Q: The target is the phage gp6-like head-tail connector protein from Bacteroidales: MELPISLELAKAHLRVGDSSHDDELIAAKLEMAFGVAEDATNRTLRTMSVDELPPAVCAAILLILGTLYDNESDNVVGRSVSELSLTAEKLLLPWRITPYGDV

The starting binder is: SALTKQIRQMLAFAEGLIDDPDMGPEEREQAEYILRTLFFFIDANPDDEELVRDIREAARRLN

Predicted structure:
Amino acid sequence: MELPISLELAKAHLRVGDSSHDDELIAAKLEMAFGVAEDATNRTLRTMSVDELPPAVCAAILLILGTLYDNESDNVVGRSVSELSLTAEKLLLPWRITPYGDV
Amino acid sequence: SALTKQIRQMLAFAEGLIDDPDMGPEEREQAEYILRTLFFFIDANPDDEELVRDIREAARRLN
């Protein structure tokens, strides 16, 4: 099942050009970035369609991806979104499922 | 294509924030970051002249 963020968009964000050298690594880190965002929002995001994924959430996932890619670390266990990107945390805040924010 | 649709949805969302008369500092920051992401994309994919123009126009309106 394809993620609602394409590999092409992820690669553009990371500015790797048309190289395919890191495609598998980037795809794996994109999956990890979705996991971080899902934990932060308490939502299942990776199975959404492109139409369903909120654009602010997409931007946040790309920011997290950038941190994971630049740091060469695969370990996201126990790390909060704020530890990876304060800007991503701000983008995700309106989309958290809470009693207050849930219609 | 799915990629073009996603990019257009991100732009439309940012434009909605910019056009909202109640836009606060948090919404402005969201719009700025979404547009920055879109600029990264068109820098890597400059061939869609209409998209490039529309993204630049939204950024101008934000300022």

A: Every structure and effect described here rests on a computed prediction of the interface, not on measurement.

Q: Is the binder's A12E mutant predicted to retain, exceed or fall short of the starting design's binding?

A: It retains about the same predicted binding, so the start remains the running best. Neither alanine nor glutamate at this helix 1 position makes steady contact with the target, which probably explains the tolerance.

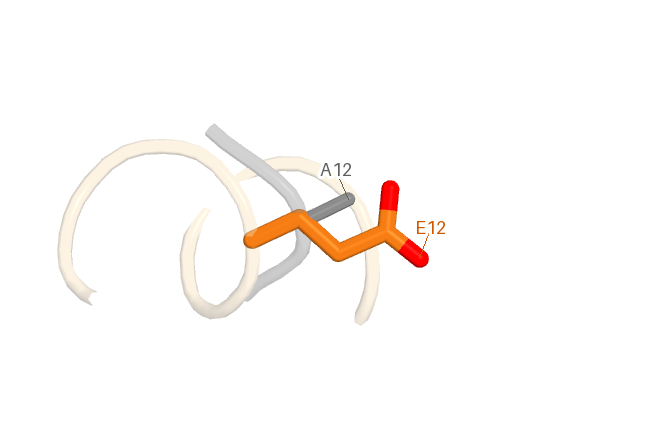
A12E is shown with the old side chain gray and the new one orange; target residues, blue in close-ups, are too distant to appear here. Throughout, dashed lines are the polar contacts of just the one model drawn; the description keeps to bonds found in a majority of the models.

Q: True or false: T37I would boost the binder's predicted affinity.

A: True, predicted affinity rises sharply, and this mutant becomes the running best. On helix 2, Thr37 only grazes target His13 and Leu62, whereas Ile37 packs against target Ala59 and Leu62. Trading a hydroxyl for a larger hydrocarbon branch likely fills this nonpolar patch better.

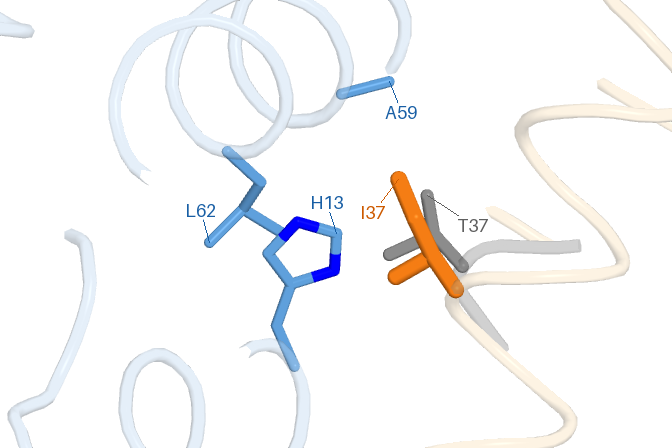
T37I is shown with target His13, Ala59 and Leu62.

Q: Does A44P enhance modelled binding?

A: No, it reduces modelled binding. Binder Ala44, in helix 2, rests on target Ala12, and proline loses that contact. Proline also lacks the backbone hydrogen-bond donor that a helix uses, so it may distort this turn. New contacts from binder Gln9 to target Asp51 and binder Phe41 to target Leu9 do not compensate.

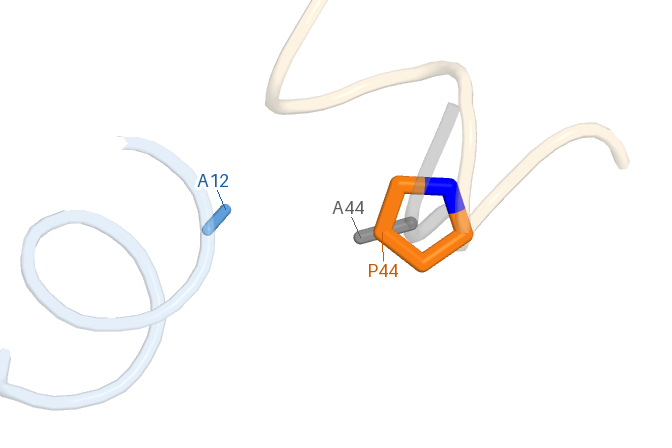
A44P is shown with target Ala12.

Q: Does I37K with N45Q retain, exceed or fall short of the running best's predicted binding?

A: It falls far short in the prediction. Ile37 had packed against target Ala59 and Leu62, while loop residue Asn45 only brushed target Glu8 and Ala12. The mutant cannot be placed reliably on the target, so its contacts are unknown. Burying lysine's charge in a nonpolar patch is a plausible cause, though the mutations are not separated.

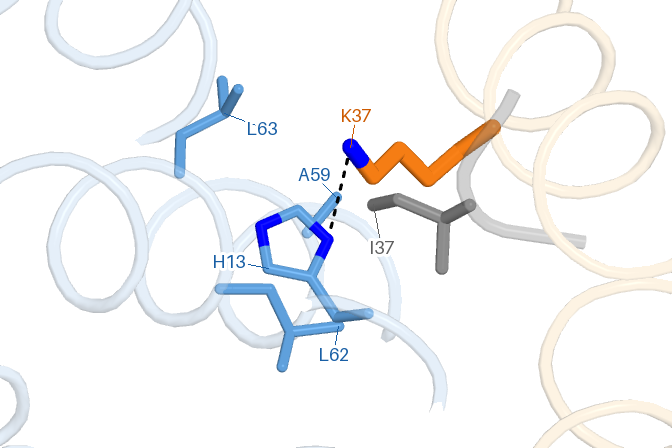
I37K is shown with target His13, Ala59, Leu62 and Leu63.

Q: True or false: Q9Y would raise the expected affinity.

A: False; expected affinity goes down. Gln9, in helix 1, skims target Val50, Asp51 and Pro55. Tyrosine lies against the last two and hydrogen-bonds to the Asp51 backbone, but binder Gln6 loses target Cys58 and binder Ile34 loses target Ala59. The ring may gain its contacts at the expense of the fit elsewhere.

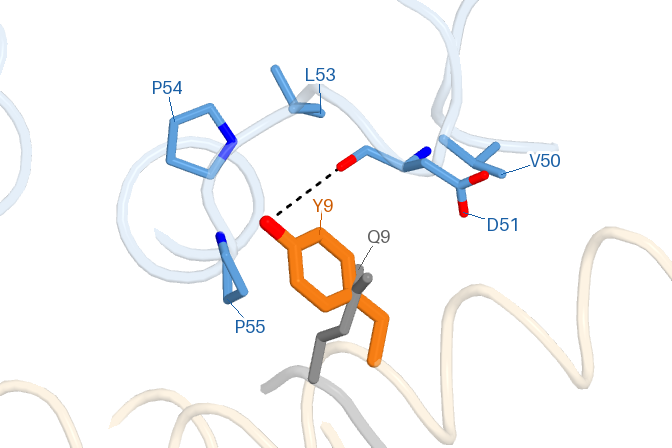
Q9Y is shown with target Val50, Asp51 and Pro55.

Q: Does F40N enhance predicted binding?

A: Yes, predicted binding improves, and F40N joins T37I in the running best. On helix 2, Phe40 leans on target His13 and Arg15. Asparagine stays against that arginine and hydrogen-bonds both to it and to the His13 backbone, suggesting that this polar spot prefers an amide to a ring. Elsewhere, binder Gln9 settles onto target Pro55, and the salt bridge to target Lys90 passes from binder Glu29 to Glu26.

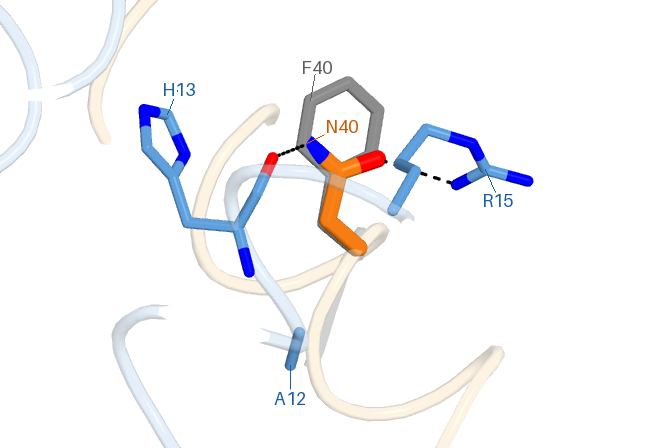
F40N is shown with target Ala12, His13 and Arg15.

Q: Does E26R match, exceed or fall short of the running best's computed binding?

A: Its computed binding falls short. Glu26, in helix 2, packs against target Lys90 and forms a salt bridge with it. Arginine finds no steady partner, as might be expected when a positive charge faces another. Binder Gln6 and Gln9 also lose their packing against target Cys58 and Pro55, respectively.

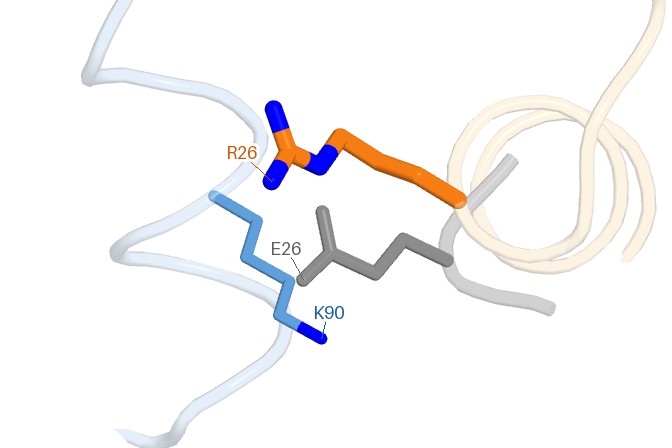
E26R is shown with target Lys90.

Q: True or false: L3T with Q9R would boost predicted affinity.

A: False; predicted affinity stays about level, and neither mutation is kept. In helix 1, Thr3 trades leucine's packing against target Glu8 and Leu9 for a hydrogen bond to target Ser6. Arg9 stays on target Pro55 and hydrogen-bonds to the backbone of target Val50, Asp51 and Leu53, while binder Lys5 stops packing against that aspartate. Gains and losses may cancel.

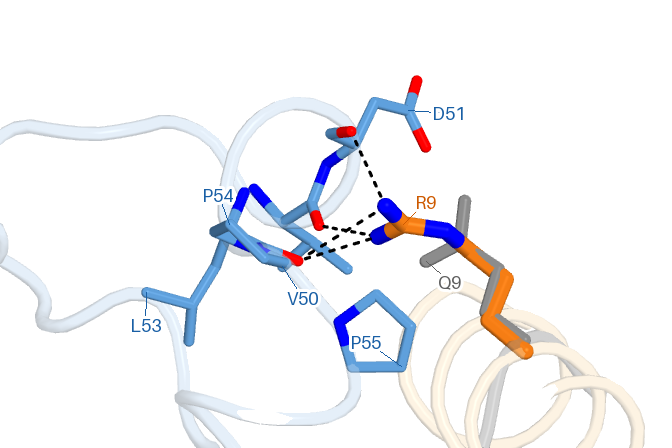
Q9R is shown with target Val50, Asp51, Leu53 and Pro55.

Q: Does Q9F strengthen modelled binding?

A: No, it greatly weakens modelled binding. Glutamine and phenylalanine both rest on target Pro55, so the contacts do not explain the drop. Together with Q9Y, it suggests that a rigid aromatic ring suits this position poorly.

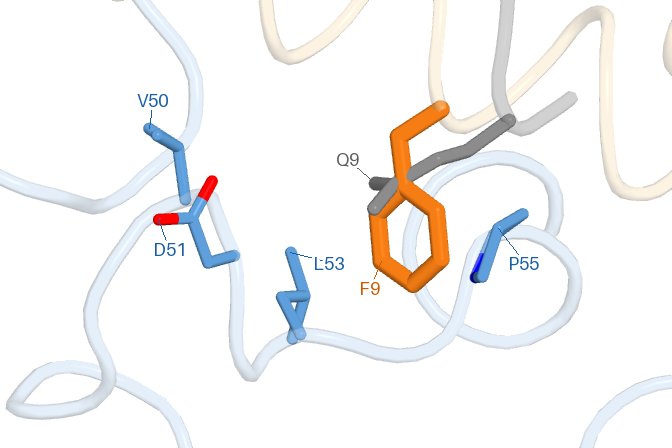
Q9F is shown with target Val50, Asp51, Leu53 and Pro55.

Q: Is M10W with F13V expected to retain, exceed or fall short of the running best's binding?

A: It is expected to fall far short. In helix 1, Met10 covers target Pro55, Cys58 and Ala59, and binder Phe13 covers target Pro55 and Ala56. No dependable bound arrangement emerges for the mutant. Tryptophan may crowd this surface while valine leaves a gap, but either mutation could be responsible.

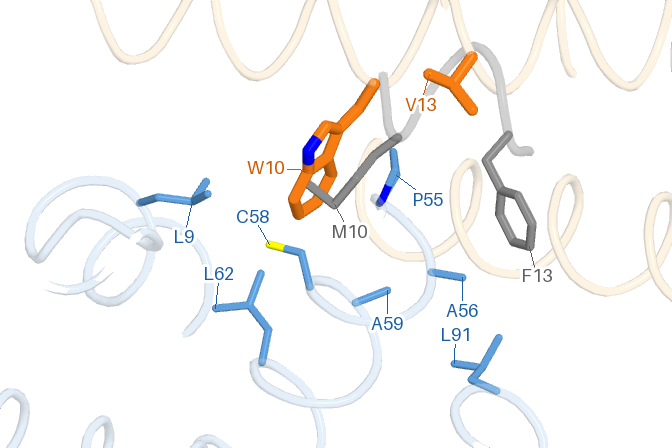
M10W and F13V are shown with target residues including Pro55, Ala56, Cys58 and Ala59.

Q: True or false: L3D with N45S would increase computed affinity.

A: True, computed affinity goes up, and both mutations enter the running best. Asp3 gives up leucine's packing against target Glu8 and Leu9 and hydrogen-bonds to target Ser6. In the loop, Ser45 has no steady contact where asparagine had only marginal ones. Binder Ile7 and Phe41 now reach target Leu9, and binder Ile37 reaches target Leu63, although binder Lys5 loses packing against target Asp51. Closer nonpolar packing may explain the gain, but neither mutation can take the credit alone.

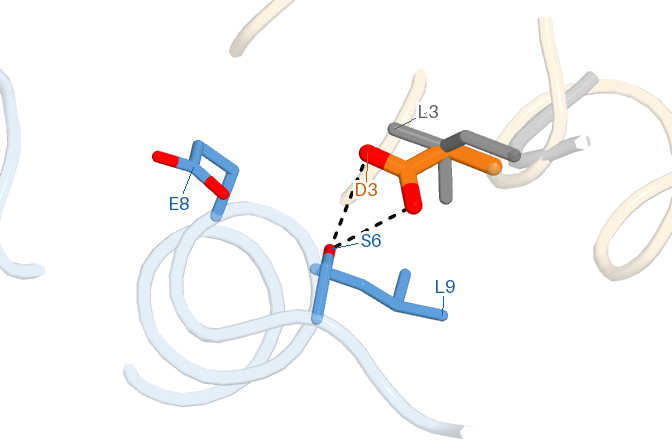
L3D is shown with target Ser6, Glu8 and Leu9.

Q: Does D3E with F41L enhance predicted binding?

A: No, it reduces predicted binding. Glu3 keeps the hydrogen bond to target Ser6 and touches target Leu9, but its longer side chain brings a negative charge near target Glu8. On helix 2, Leu41 keeps phenylalanine's contact with target Leu9 and adds target Ala12 and His13. Charge repulsion or the loss of the ring may outweigh the added packing.

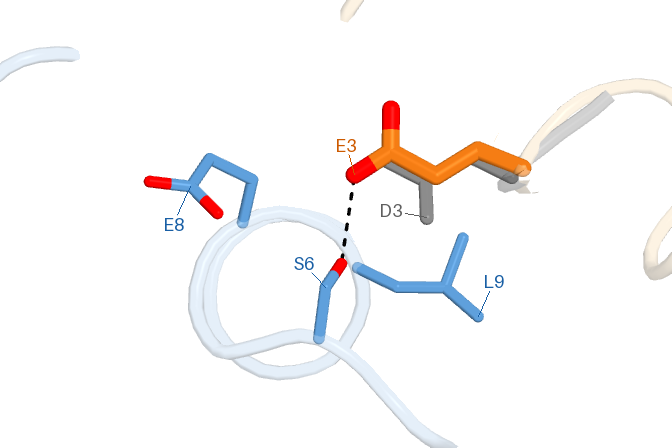
D3E is shown with target Ser6, Glu8 and Leu9.

Q: Does I37L retain, exceed or fall short of the running best's modelled binding?

A: Its modelled binding falls short. Ile37 contacts target His13, Ala59, Leu62 and Leu63, and leucine misses the last of these. The two side chains are equal in size and both nonpolar, so the position of the branch seems to matter.

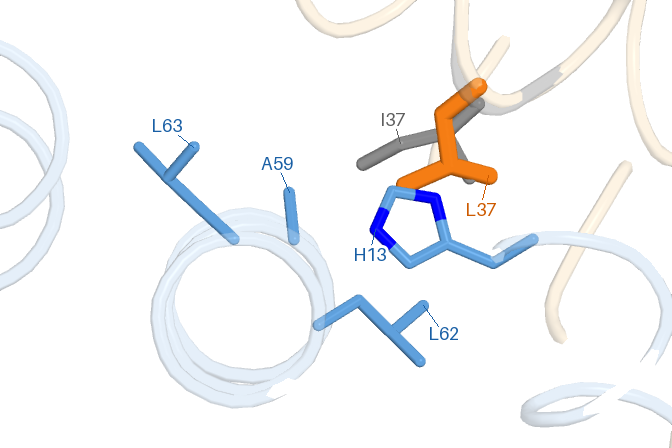
I37L is shown with target His13, Ala59, Leu62 and Leu63.

Q: True or false: Q30M with A44W would boost expected affinity.

A: False; expected affinity drops. On helix 2, Met30 keeps glutamine's contact with target Leu91 and adds target Lys90, while Trp44 reaches beyond target Ala12 to Gly17 and Asp18. However, binder Tyr33 shifts from target Thr87 to His13 and Ala59, and binder Ile37 loses target His13 and Leu63. The pair may unsettle the middle of the helix, though each mutation's share is unclear.

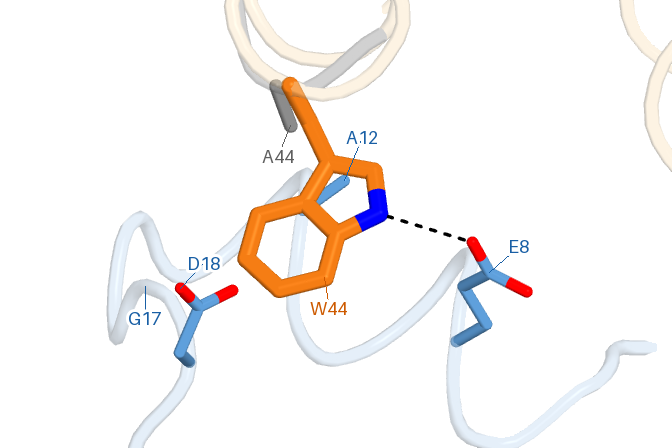
A44W is shown with target Glu8, Ala12, Gly17 and Asp18.

Q: Does A2R with Q9E improve computed binding?

A: No, computed binding is essentially unaltered, and the running best stands. At the start of helix 1, Ala2 hardly reaches target Val50, whereas arginine packs against it and forms a salt bridge with target Glu2. Binder Glu9 rests on target Pro55 as glutamine did. The new bridge may be worth little in competition with water, or Q9E may offset it.

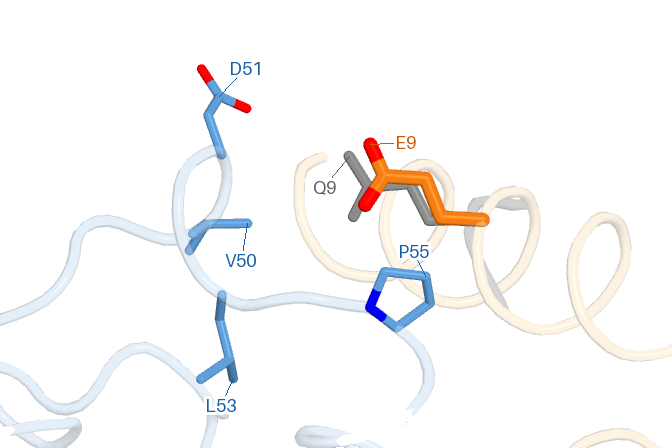
Q9E is shown with target Val50, Asp51, Leu53 and Pro55.

Q: Is A2W predicted to retain, exceed or fall short of the running best's binding?

A: It is predicted to fall far short. Tryptophan replaces alanine's glancing contact with target Val50 by packing against target Ser6. Its bulk may be hard to accommodate, but the contacts alone do not account for so large a loss.

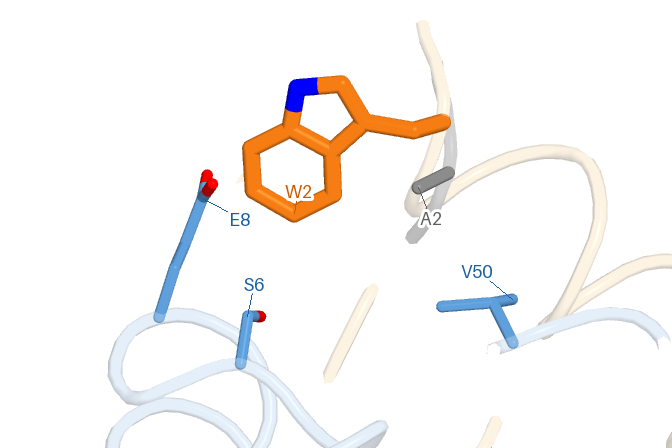
A2W is shown with target Ser6, Glu8 and Val50.

Q: True or false: L17R with D43E would raise modelled affinity.

A: False; modelled affinity goes down. Position 17, in helix 1, has no steady target contact as leucine or arginine. On helix 2, Asp43 both packs against target Arg15 and forms a salt bridge with it, while glutamate keeps only the bridge. The shorter acid may fit better, or Arg17 may disturb the binder's own fold.

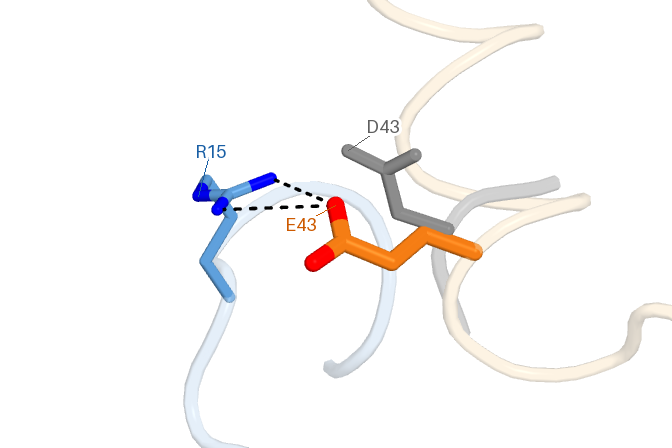
D43E is shown with target Arg15.

Q: Does M10L with F41M enhance predicted binding?

A: No, it weakens predicted binding. Leu10 keeps target Pro55, Cys58 and Ala59 but misses Leu62, which the longer methionine reaches. Met41 retains phenylalanine's contact with target Leu9 and adds target Ala12, and binder Asp3 also gains target Leu9. Shorter reach at position 10 or the missing ring at 41 could explain the decline.

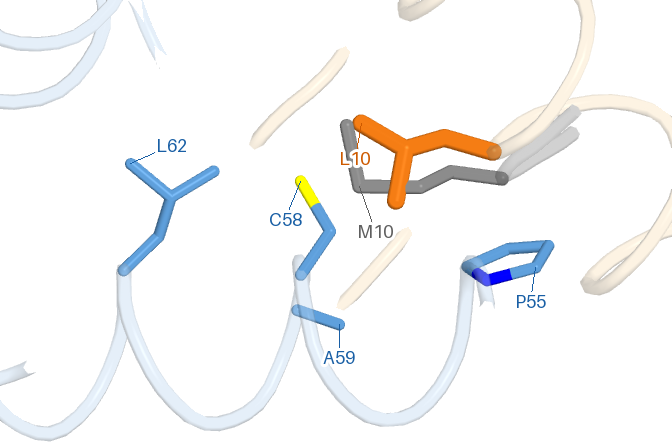
M10L is shown with target Pro55, Cys58, Ala59 and Leu62.

Q: Does D3E with I7Q retain, exceed or fall short of the running best's computed binding?

A: Its computed binding falls far short. Glu3 loses aspartate's hydrogen bond to target Ser6, and Gln7 only brushes target Leu9, where isoleucine packed. Binder Met10 also loses target Leu62. A polar amide probably suits the leucine surface poorly, though D3E may contribute too.

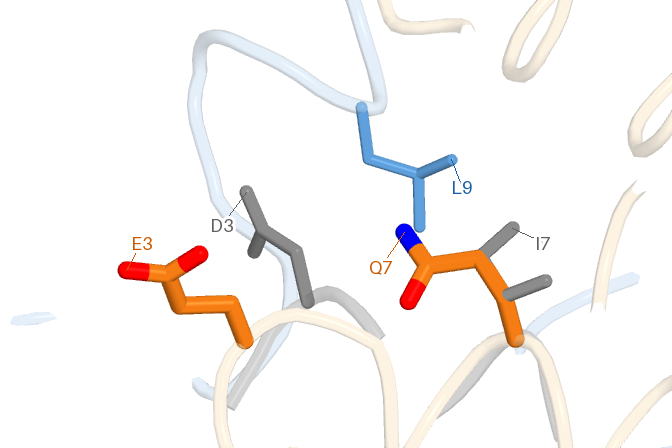
D3E and I7Q are shown with target Leu9, with the old binder laid onto the new pose.

Q: Which design is best overall?

A: The one carrying L3D, T37I, F40N and N45S. It is predicted to bind far better than the start, with a confidently modelled interface: SADTKQIRQMLAFAEGLIDDPDMGPEEREQAEYILRILFNFIDASPDDEELVRDIREAARRLN

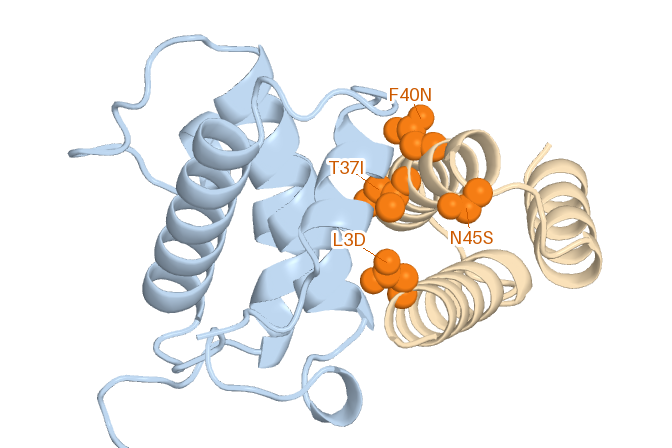
The final complex is shown with the target pale blue, the binder pale orange and the side chains that differ from the start as orange spheres.

Q: What does this target want from a binder?

A: The predictions favor a closely fitted nonpolar center. The clearest case is binder position 37, where isoleucine outperforms threonine and leucine against target Ala59, Leu62 and Leu63. They also favor keeping binder Met10 and Phe13 over target Pro55, and binder Ile7 and Phe41 on target Leu9, although that evidence comes from paired mutations.

Around this center, they favor matched polar partners: binder Asn40 for target His13 and Arg15, and binder Glu26 for target Lys90. Less directly, they support short acids at binder positions 3 and 43, facing target Ser6 and Arg15, and a small alanine at 44.

On the binder, they disfavor aromatic rings at 9, tryptophan at 2, arginine at 26, proline at 44 and probably a charge at 37. Extra contacts alone do not ensure better predicted binding, especially when existing packing is lost in exchange.